Researcher: The binder covers a mixed surface on the target: helices, strand edges and the loops between them, with greasy patches lying beside charged and polar side chains. The target is a TNase-like domain-containing protein from Enterovibrio, and the binder is a 94-residue helical minibinder.

Target sequence: MSFMSWAESTIHQFPATLVKVVDGDTFRMLLEVYPRQFNEVDVRLYGIDAPESRRGSKQGMPIPECEIELGKAVTQHIDSILDNADSLMVNNIDPSKTKFAGRIVGDVWFESDGIEMSVAEYLLEQNLVVPYYGGKRSIWDCDQITR
Starting binder sequence: MDRADIDTAVKQIRKHAKSGNGVKILLAILKFAAIARKTKATKEGKKFLIEASDKVIDLLEEAEKKSKDLEDIFAARFAEFFVDRIQKRLEEDD

Here is the predicted structure of the unmutated complex.
Amino acid sequence: MSFMSWAESTIHQFPATLVKVVDGDTFRMLLEVYPRQFNEVDVRLYGIDAPESRRGSKQGMPIPECEIELGKAVTQHIDSILDNADSLMVNNIDPSKTKFAGRIVGDVWFESDGIEMSVAEYLLEQNLVVPYYGGKRSIWDCDQITR
Amino acid sequence: MDRADIDTAVKQIRKHAKSGNGVKILLAILKFAAIARKTKATKEGKKFLIEASDKVIDLLEEAEKKSKDLEDIFAARFAEFFVDRIQKRLEEDD
């Protein structure tokens, strides 16, 4: 942990409420950016890639049904966690990747009964998402879930 | 008194772990967490909660293995994670 990490986290922290879990790495949230002033944004979790939850194609290939089922389950799981959290916070927003009209990249934290945790860290620890910093997206092995 | 409440909560968790229903386990864990929040004020209560948490983690590990759908598996995983974090905080508390 560097001194800069502490200072950056303190400056860019926003209380938030959940509007909708869009998918396993993107949450629509209402951020309190100033006392009682709120911006609705889609928050993309930094550093992870979640299984796709919608039909489509990836790398020119149809997304496998097993990935879609995993993605839907991960999405619903996150929804249950965040809906039952006592509070939510968004921090570590990357201003260089913030898009106009409400898409930002950052971290989301939940707090339940005094336990605070980064959503991305939780999801990585449980092998529900993979690390991702750009480049080629992962192909999901659905058999890994039952291990 | 607190001991009886904790024992009752653990029995409920054991019941649902036996069936492998991760969603019911998660609901029971939320109740356990509420009791833990009220009980941990005393040193004796904290020690008992840590011991109860060990039993609960074991039950949740078995429940995850028995669960067949993704929602139940993931609910059991979160419950294991959550109880582990409660236990670790209790062990570090002073």
């Amino acid at each position: 942990m560097s001194f800069m990490s502490w200072a950056e986290s303190t400056i860019h922290q926003f209380p938030a409420t959940l509007v909708k879990v869009v998918d396993g790495d993107t949450f629509r949230m209402l951020l309190e950016v100033y006392p009682r002033q709120f911006n609705e944004v889609d928050v993309r979790l930094y550093g992870i890639d979640a299984p796709e939850s919608r039909r489509g194609s990836k790398q020119g290939m149809p997304i496998p049904e097993c990935e879609i089922e995993l993605g839907k389950a991960v999405t619903q799981h996150i929804d249950s966690i965040l809906d039952n959290a006592d509070s939510l916070m968004v921090n570590n927003i990357d201003p260089s990747k913030t898009k106009f009209a409400g898409r930002i990249v950052g971290d989301v934290w939940f707090e339940s009964d005094g336990i605070e945790m980064s959503v991305a860290e939780y999801l990585l620890e449980q092998n529900l998402v993979v690390p991702y910093y750009g480049g080629k997206r992962s192909i999901w092995d659905c058999d890994q879930i039952t291990r | 008194m607190d001991r009886a409440d904790i024992d009752t909560a653990v029995k409920q968790i054991r019941k649902h772990a036996k069936s492998g229903n991760g969603v019911k386990i998660l609901l029971a864990i939320l109740k356990f967490a509420a009791i833990a929040r009220k009980t941990k004020a005393t040193k004796e209560g904290k020690k008992f909660l840590i011991e109860a948490s060990d039993k609960v983690i074991d039950l949740l590990e078995e429940a995850e293995k028995k669960s067949k759908d993704l929602e139940d598996i993931f609910a059991a995983r979160f419950a294991e994670f959550f109880v582990d974090r409660i236990q670790k905080r209790l062990e570090e508390d002073d």

Which binder residues make the starting interface? And how firm is the evidence?

Modeller: The structures here are computed models, and whether a mutation helps or hurts binding is likewise a computed prediction that no experiment has checked. In the starting model, binder helix 4 does most of the work. Its Phe74 and Phe78 meet the target's helices around Ala73, His77 and Ile81, while Phe81, Phe82, Arg85, Ile86 and Arg89 run along the strands near Ile115 and Met117. Binder helix 2 adds Ala33 and Arg37, both at target Asp113.

Researcher: Round one is Ala33Asp + Arg85Met, one mutation on helix 2 and one on helix 4. What happens?

Modeller: The pair is predicted to bind far more weakly, so the start remains the running best. Arg85 originally forms a salt bridge with target Glu125 and lies against Ile115 and Met117; Ala33 touches Asp113. The variant has no reliably predicted interface. A likely reason is charge: Met85 cannot pair with Glu125, and Asp33 puts a second negative group near Asp113.

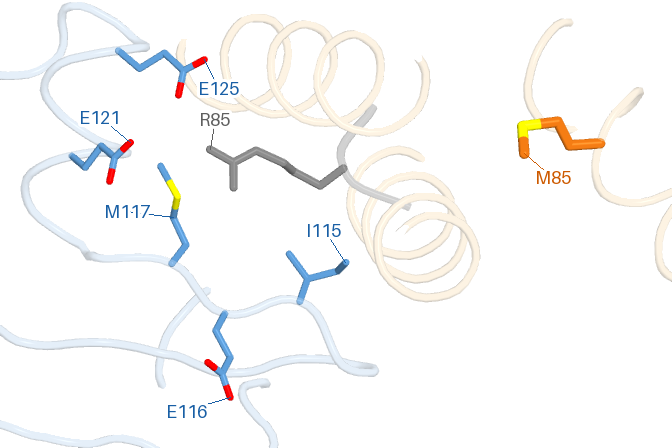
Arg85Met laid onto the earlier design's pose, near target Ile115, Met117 and Glu125, with the old side chain gray, the new one orange and the target blue. These views use one predicted model apiece and draw its polar contacts as dashes; the text counts only contacts that most of the models share.

Researcher: Round two is Phe78Ile + Arg85Lys, both on helix 4. Lysine keeps the positive charge. How does it rank?

Modeller: Far worse than the running best, which stays. Phe78 starts out against target His77, Ile81, Phe110 and Tyr122. The model cannot settle on a binding pose for the variant, so the new contacts are unknown. Isoleucine is greasy but not aromatic, which may suit this partly aromatic pocket less well; the share due to Lys85 can't be separated.

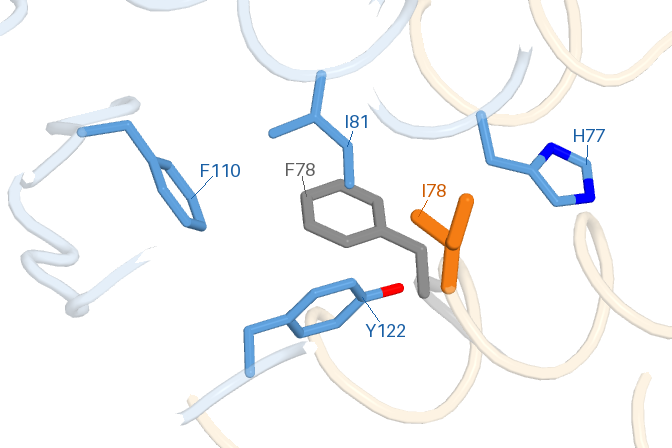
Phe78Ile beside target His77, Ile81, Phe110 and Tyr122.

Researcher: Round three is Arg37Met + Phe78Ala, on helices 2 and 4.

Modeller: It is predicted to destabilize the complex, and the running best is unchanged. Arg37 loses its salt bridge with target Asp113, leaving Met37 only grazing it. Ala78 makes just slight contact with the pocket Phe78 filled. Binder Glu71 now reaches target Gln76, and Phe82 trades Ser112 for Phe110, but neither appears to compensate. Lost charge pairing and lost bulk are both plausible causes.

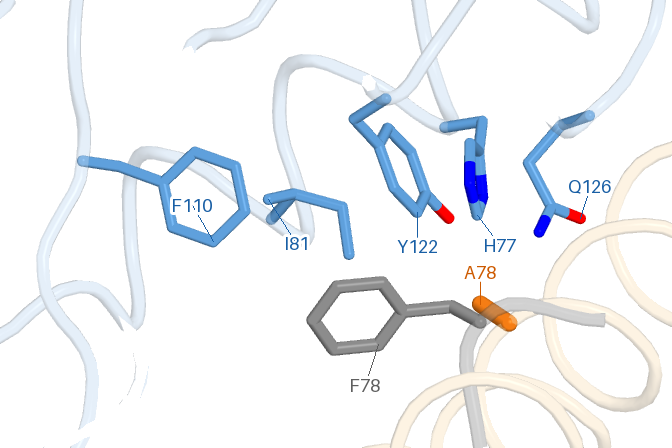
Phe78Ala beside target His77, Ile81, Phe110, Tyr122 and Gln126.

Researcher: Round four is Arg77Ser + Phe78Tyr, neighbours on helix 4. Tyrosine keeps the ring.

Modeller: The pair ranks far worse and is set aside. Arg77 originally hydrogen-bonds to the target backbone at Gln126 and Ile145, and no trustworthy pose shows what replaces this. Serine is probably too short to reach as arginine does. Tyr78 also brings a hydroxyl to a largely greasy pocket, so the blame stays shared.

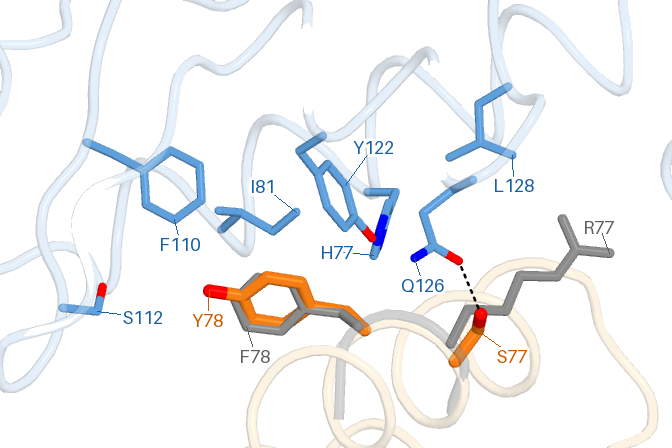
Phe78Tyr and Arg77Ser near target His77, Ile81, Phe110, Tyr122 and Gln126.

Researcher: Round five is Ala33Thr + Arg85Lys, on helices 2 and 4.

Modeller: It is predicted to bind more weakly, though the drop isn't among the large ones. Thr33 keeps its contact with target Asp113 and adds a hydrogen bond. Lys85 still touches Ile115 but loses Met117 and the salt bridge with Glu125. The loss at 85 may outweigh the gain at 33, which suggests that positive charge alone doesn't replace arginine. The start is still the running best.

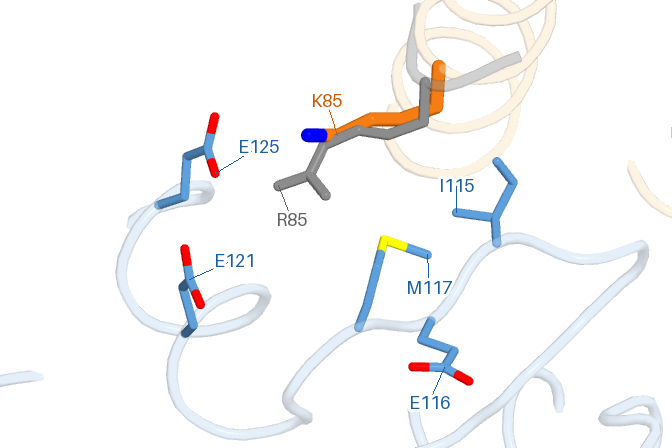
Arg85Lys near target Ile115, Met117, Glu121 and Glu125.

Researcher: Round six is Phe81Tyr + Phe82Tyr, adding two hydroxyls to helix 4.

Modeller: This one ranks better and becomes the running best, so both tyrosines carry forward. Tyr81 keeps Phe81's contacts with target Met117 and Tyr122. Tyr82 keeps Ser112 and Ile115, adds Met117, and gains a hydrogen bond to the backbone of Ser112. Nearby, Arg85 gains one to the backbone of Glu116, and Phe78 exchanges His77 for Met117. The new polar contact at Tyr82 is a reasonable explanation, but the two mutations are not tested apart.

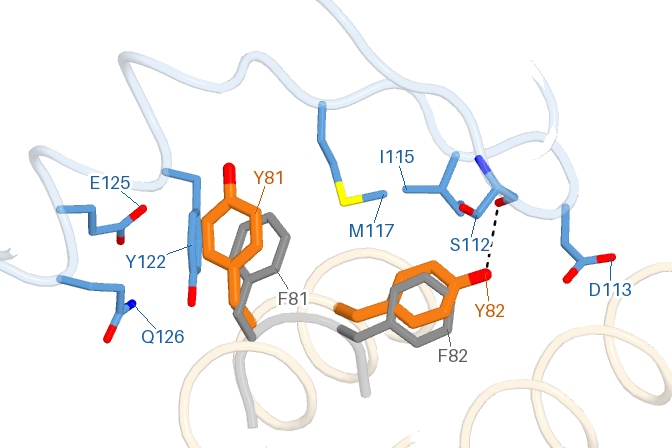
Phe81Tyr and Phe82Tyr near target Ser112, Ile115, Met117 and Tyr122.

Researcher: Round seven is Leu26Lys + Arg77Ile, on helices 2 and 4, in the background with both tyrosines.

Modeller: The complex is predicted to be strongly destabilized, and the running best holds. Arg77 had its backbone hydrogen bonds at target Gln126 and Ile145, plus contact with Gln126's side; Leu26 only brushed Ser80. The variant's pose is too uncertain to read. Isoleucine cannot form arginine's side-chain hydrogen bonds, a probable cost, while the effect of Lys26 stays unclear.

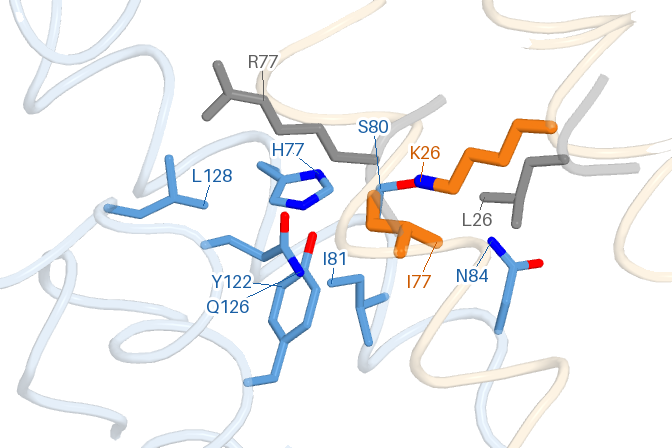
Arg77Ile and Leu26Lys laid onto the earlier design's pose, near target Ser80, Ile81, Asn84 and Gln126.

Researcher: Round eight is Ala33His + Ile86Trp, two larger side chains on helices 2 and 4.

Modeller: It ranks worse, and neither mutation is kept. His33 still touches target Asp113 and gains a hydrogen bond to it; Trp86 still rests on Ile115, as Ile86 did. The listed contacts therefore don't explain the decline. Crowding from the added bulk is possible, but the model doesn't show it directly.

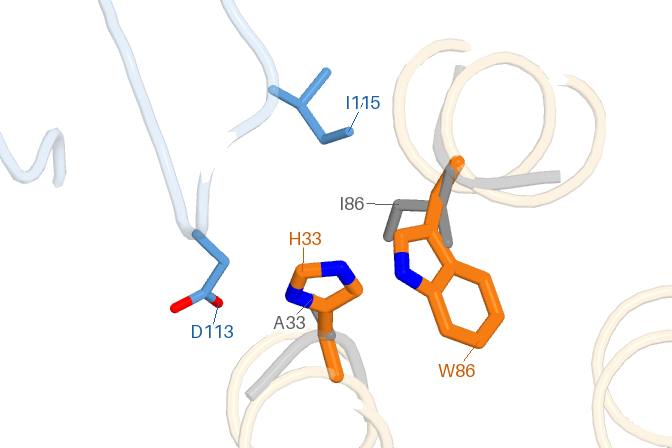
Ala33His and Ile86Trp beside target Asp113 and Ile115.

Researcher: Round nine is Phe74Ile + Ala75Val, adjacent on helix 4.

Modeller: It is predicted to bind far more weakly. Ile74 keeps target Ala73, His77 and Leu128 but loses Val74 and Ile145, and Arg77 drops its hydrogen bond to Gln126's backbone. Val75 only skims His77, as Ala75 did. Even new contacts from Leu26 to Ser80, Phe78 to His77 and Tyr81 to Glu125 don't rescue it. Isoleucine is probably too small to fill phenylalanine's place. The running best stays.

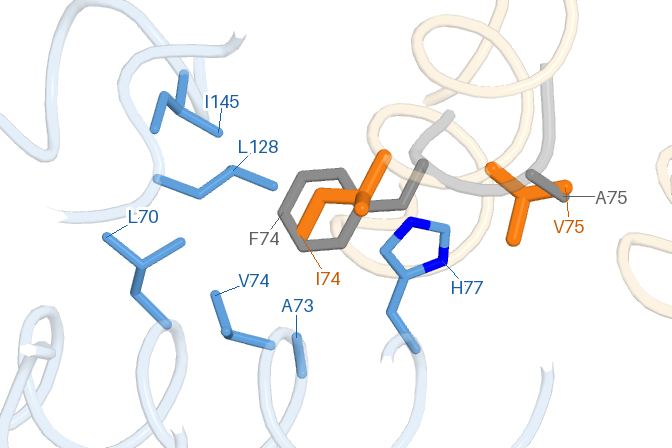
Phe74Ile and Ala75Val near target Ala73, Val74, His77, Leu128 and Ile145.

Researcher: Round ten is Ala33Val + Phe74His, on helices 2 and 4. Histidine is aromatic too.

Modeller: Another large predicted loss, so the running best is unchanged. Ala33's contact with Asp113 and Phe74's broad contact with the target's greasy patch both give way to an interface the model can't place with confidence. Histidine is smaller and more polar than phenylalanine, which may be a poor match here, though Val33 could contribute.

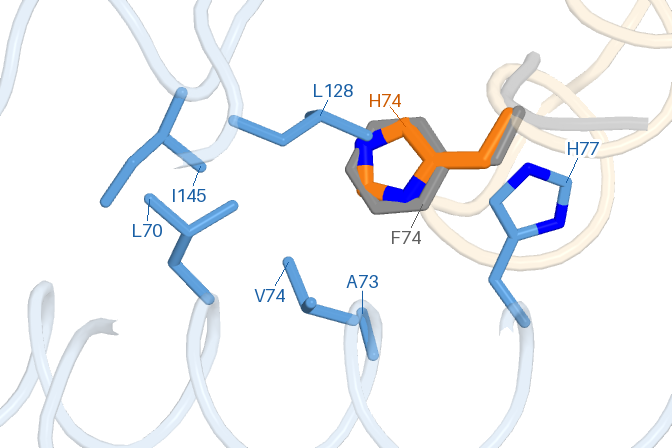
Phe74His near target Ala73, Val74, His77, Leu128 and Ile145.

Researcher: Round eleven is Ala33Lys + Tyr81Pro. The lysine would sit near target Asp113, and the proline falls within helix 4.

Modeller: It ranks far worse and is dropped. Tyr81 had been lying against target Met117 and Tyr122; no dependable pose remains for either new residue. Proline tends to disrupt helices, so it may disturb the whole contact face. That leaves Lys33's own effect unresolved.

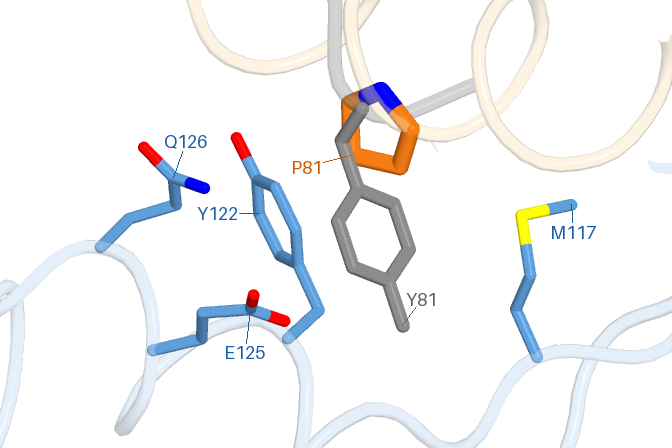
Tyr81Pro laid onto the earlier design's pose, near target Met117, Tyr122, Glu125 and Gln126.

Researcher: Round twelve is Leu60Ala + Glu71Leu, on helices 3 and 4.

Modeller: The pair is predicted to bind more tightly, and it becomes the running best with both mutations retained. Glu71 scarcely met target Gln76, whereas Leu71 sits against Ala73, Gln76 and His77. Position 60 has no lasting target contact before or after. Elsewhere, Tyr82 gains a hydrogen bond to Asp113, and Arg85 gains a salt bridge with Glu125 while giving up its bond to Glu116's backbone. Leu71's added greasy contact is the likeliest visible reason, but Leu60Ala isn't ruled out.

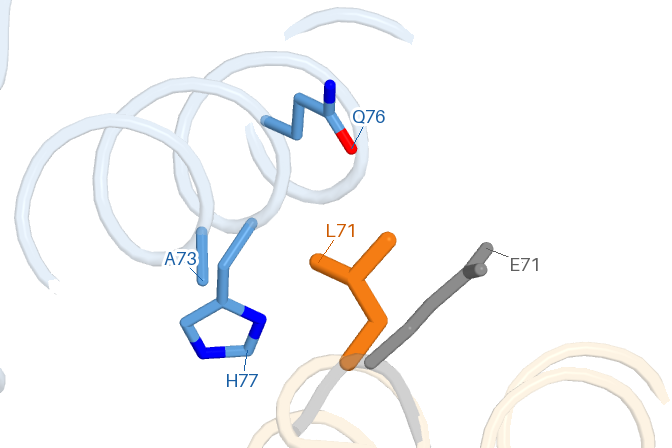
Glu71Leu beside target Ala73, Gln76 and His77.

Researcher: Round thirteen is Leu26Ile + Arg85Met, on helices 2 and 4 of this newer background.

Modeller: It is predicted to destabilize the complex severely, leaving the running best in place. Arg85 had paired with target Glu125 and touched Ile115; Leu26 had no consistent target contact. The variant yields no pose worth interpreting. Methionine's lack of charge again offers a plausible reason, with Ile26's part unknown.

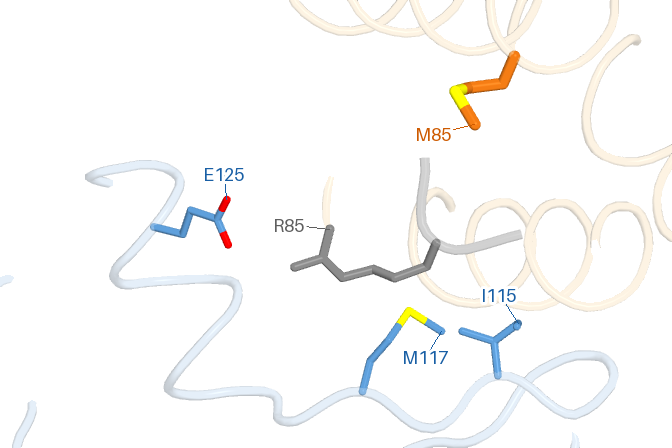
Arg85Met laid onto the earlier design's pose, near target Ile115, Met117 and Glu125.

Researcher: Round fourteen is Leu71His + Phe74Ile, one turn apart on helix 4.

Modeller: It ranks far worse, and the running best keeps Leu71 and Phe74. Those two side chains share target Ala73 and His77, with Phe74 extending to Val74, Leu128 and Ile145. The model no longer gives a clear interface. Replacing them with a more polar and a smaller side chain probably weakens the greasy contact, but the shares can't be divided.

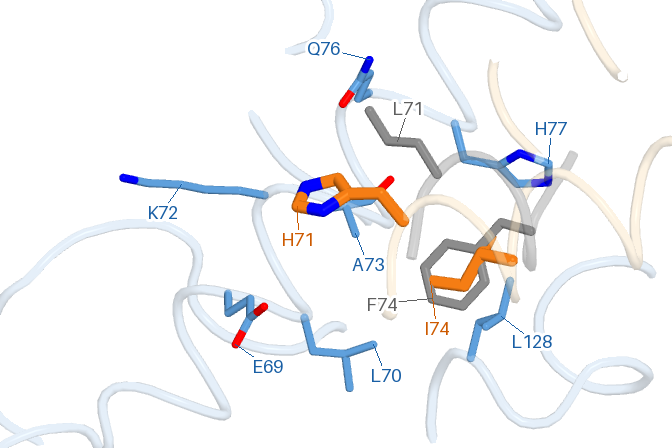
Phe74Ile and Leu71His near target Ala73, Gln76, His77 and Leu128.

Researcher: Round fifteen is Ala33Gly + Ile35Leu, both on helix 2.

Modeller: It ranks better, so both mutations join the running best. Gly33 merely grazes target Asp113, where Ala33 made fuller contact, but the backbone of neighbouring Ala34 now hydrogen-bonds to Asp113. Arg89 shifts its hydrogen bond from Gly114's backbone to Asp113's. Tyr82 loses its bond to Asp113, and Phe78 loses Met117. Position 35 has no stable target contact either way. Glycine's small size may permit the closer backbone approach, though Leu35's influence is not isolated.

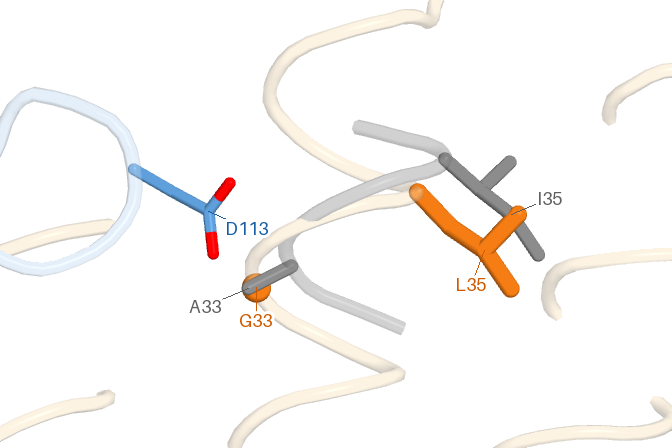
Ala33Gly and Ile35Leu near target Asp113.

Researcher: Round sixteen is Phe74Met + Tyr81Arg, both on helix 4.

Modeller: The prediction is much weaker binding, and the running best doesn't change. Phe74 had covered target Ala73, Val74, His77 and Leu128, while Tyr81 had touched Met117, Tyr122 and Glu125. Neither replacement gets a confident placement. Methionine lacks the aromatic ring, and Arg81 brings charge to a partly greasy site; either could matter.

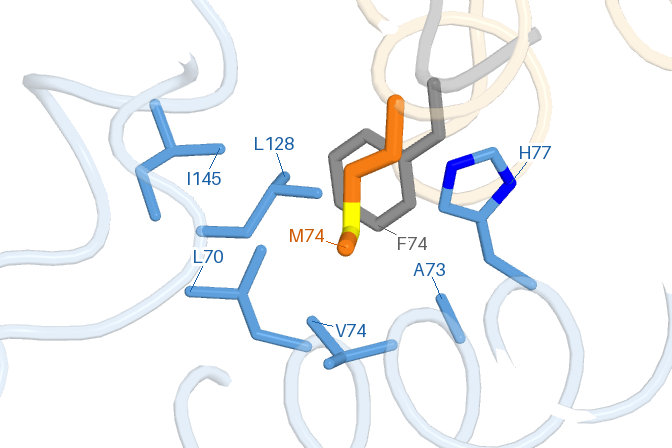
Phe74Met laid onto the earlier design's pose, near target Ala73, Val74, His77, Leu128 and Ile145.

Researcher: Which design is the overall best, and what does it carry?

Modeller: It is the round fifteen design, predicted to bind far more tightly than the start. It carries Ala33Gly + Ile35Leu + Leu60Ala + Glu71Leu + Phe81Tyr + Phe82Tyr.

Final binder sequence: MDRADIDTAVKQIRKHAKSGNGVKILLAILKFGALARKTKATKEGKKFLIEASDKVIDLAEEAEKKSKDLLDIFAARFAEYYVDRIQKRLEEDD

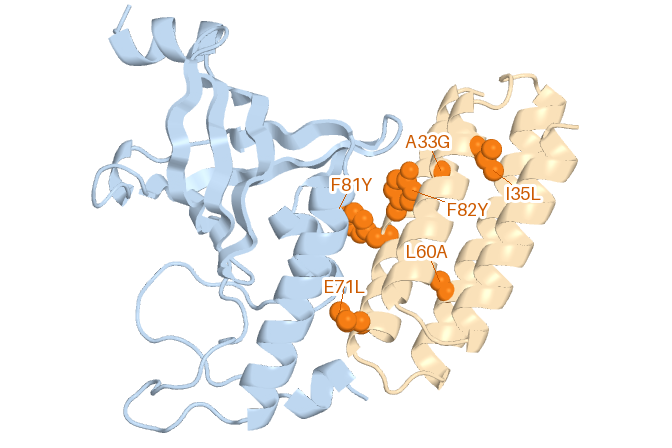
The whole final complex, with the target pale blue, the binder pale orange and the side chains that differ from the start shown as orange spheres.

Researcher: What does this target want from a binder?

Modeller: The predictions favor a helix 4 with a greasy, aromatic core edged by arginines. Phe74 belongs over target Ala73, Val74, His77 and Leu128: isoleucine, histidine and methionine all come with large losses. Phe78 suits the pocket by Ile81, Phe110 and Tyr122, where isoleucine, alanine and tyrosine all rank lower. Leucine is favored at 71. Tyrosines at 81 and 82 do well together, while proline or arginine at 81 appears only in much weaker designs.

Arginine is the safest choice at 77, for the target backbone at Gln126 and Ile145, and at 85, for Glu125 and Ile115. Lysine at 85 keeps the charge, yet both designs with it rank lower. Arg37 also looks worth keeping near Glu111 and Asp113. At 33, glycine is in the best design, while every larger replacement tried for alanine falls in a weaker one, even those that hydrogen-bond to Asp113.

These lessons keep some doubt, because every round changes two positions at once. The effects of changes at 26, 35, 60, 75 and 86 remain especially unclear. What to avoid, on these predictions, is shrinking or adding polarity to the core at 74 and 78, removing the arginines at 77 and 85, or putting proline within helix 4.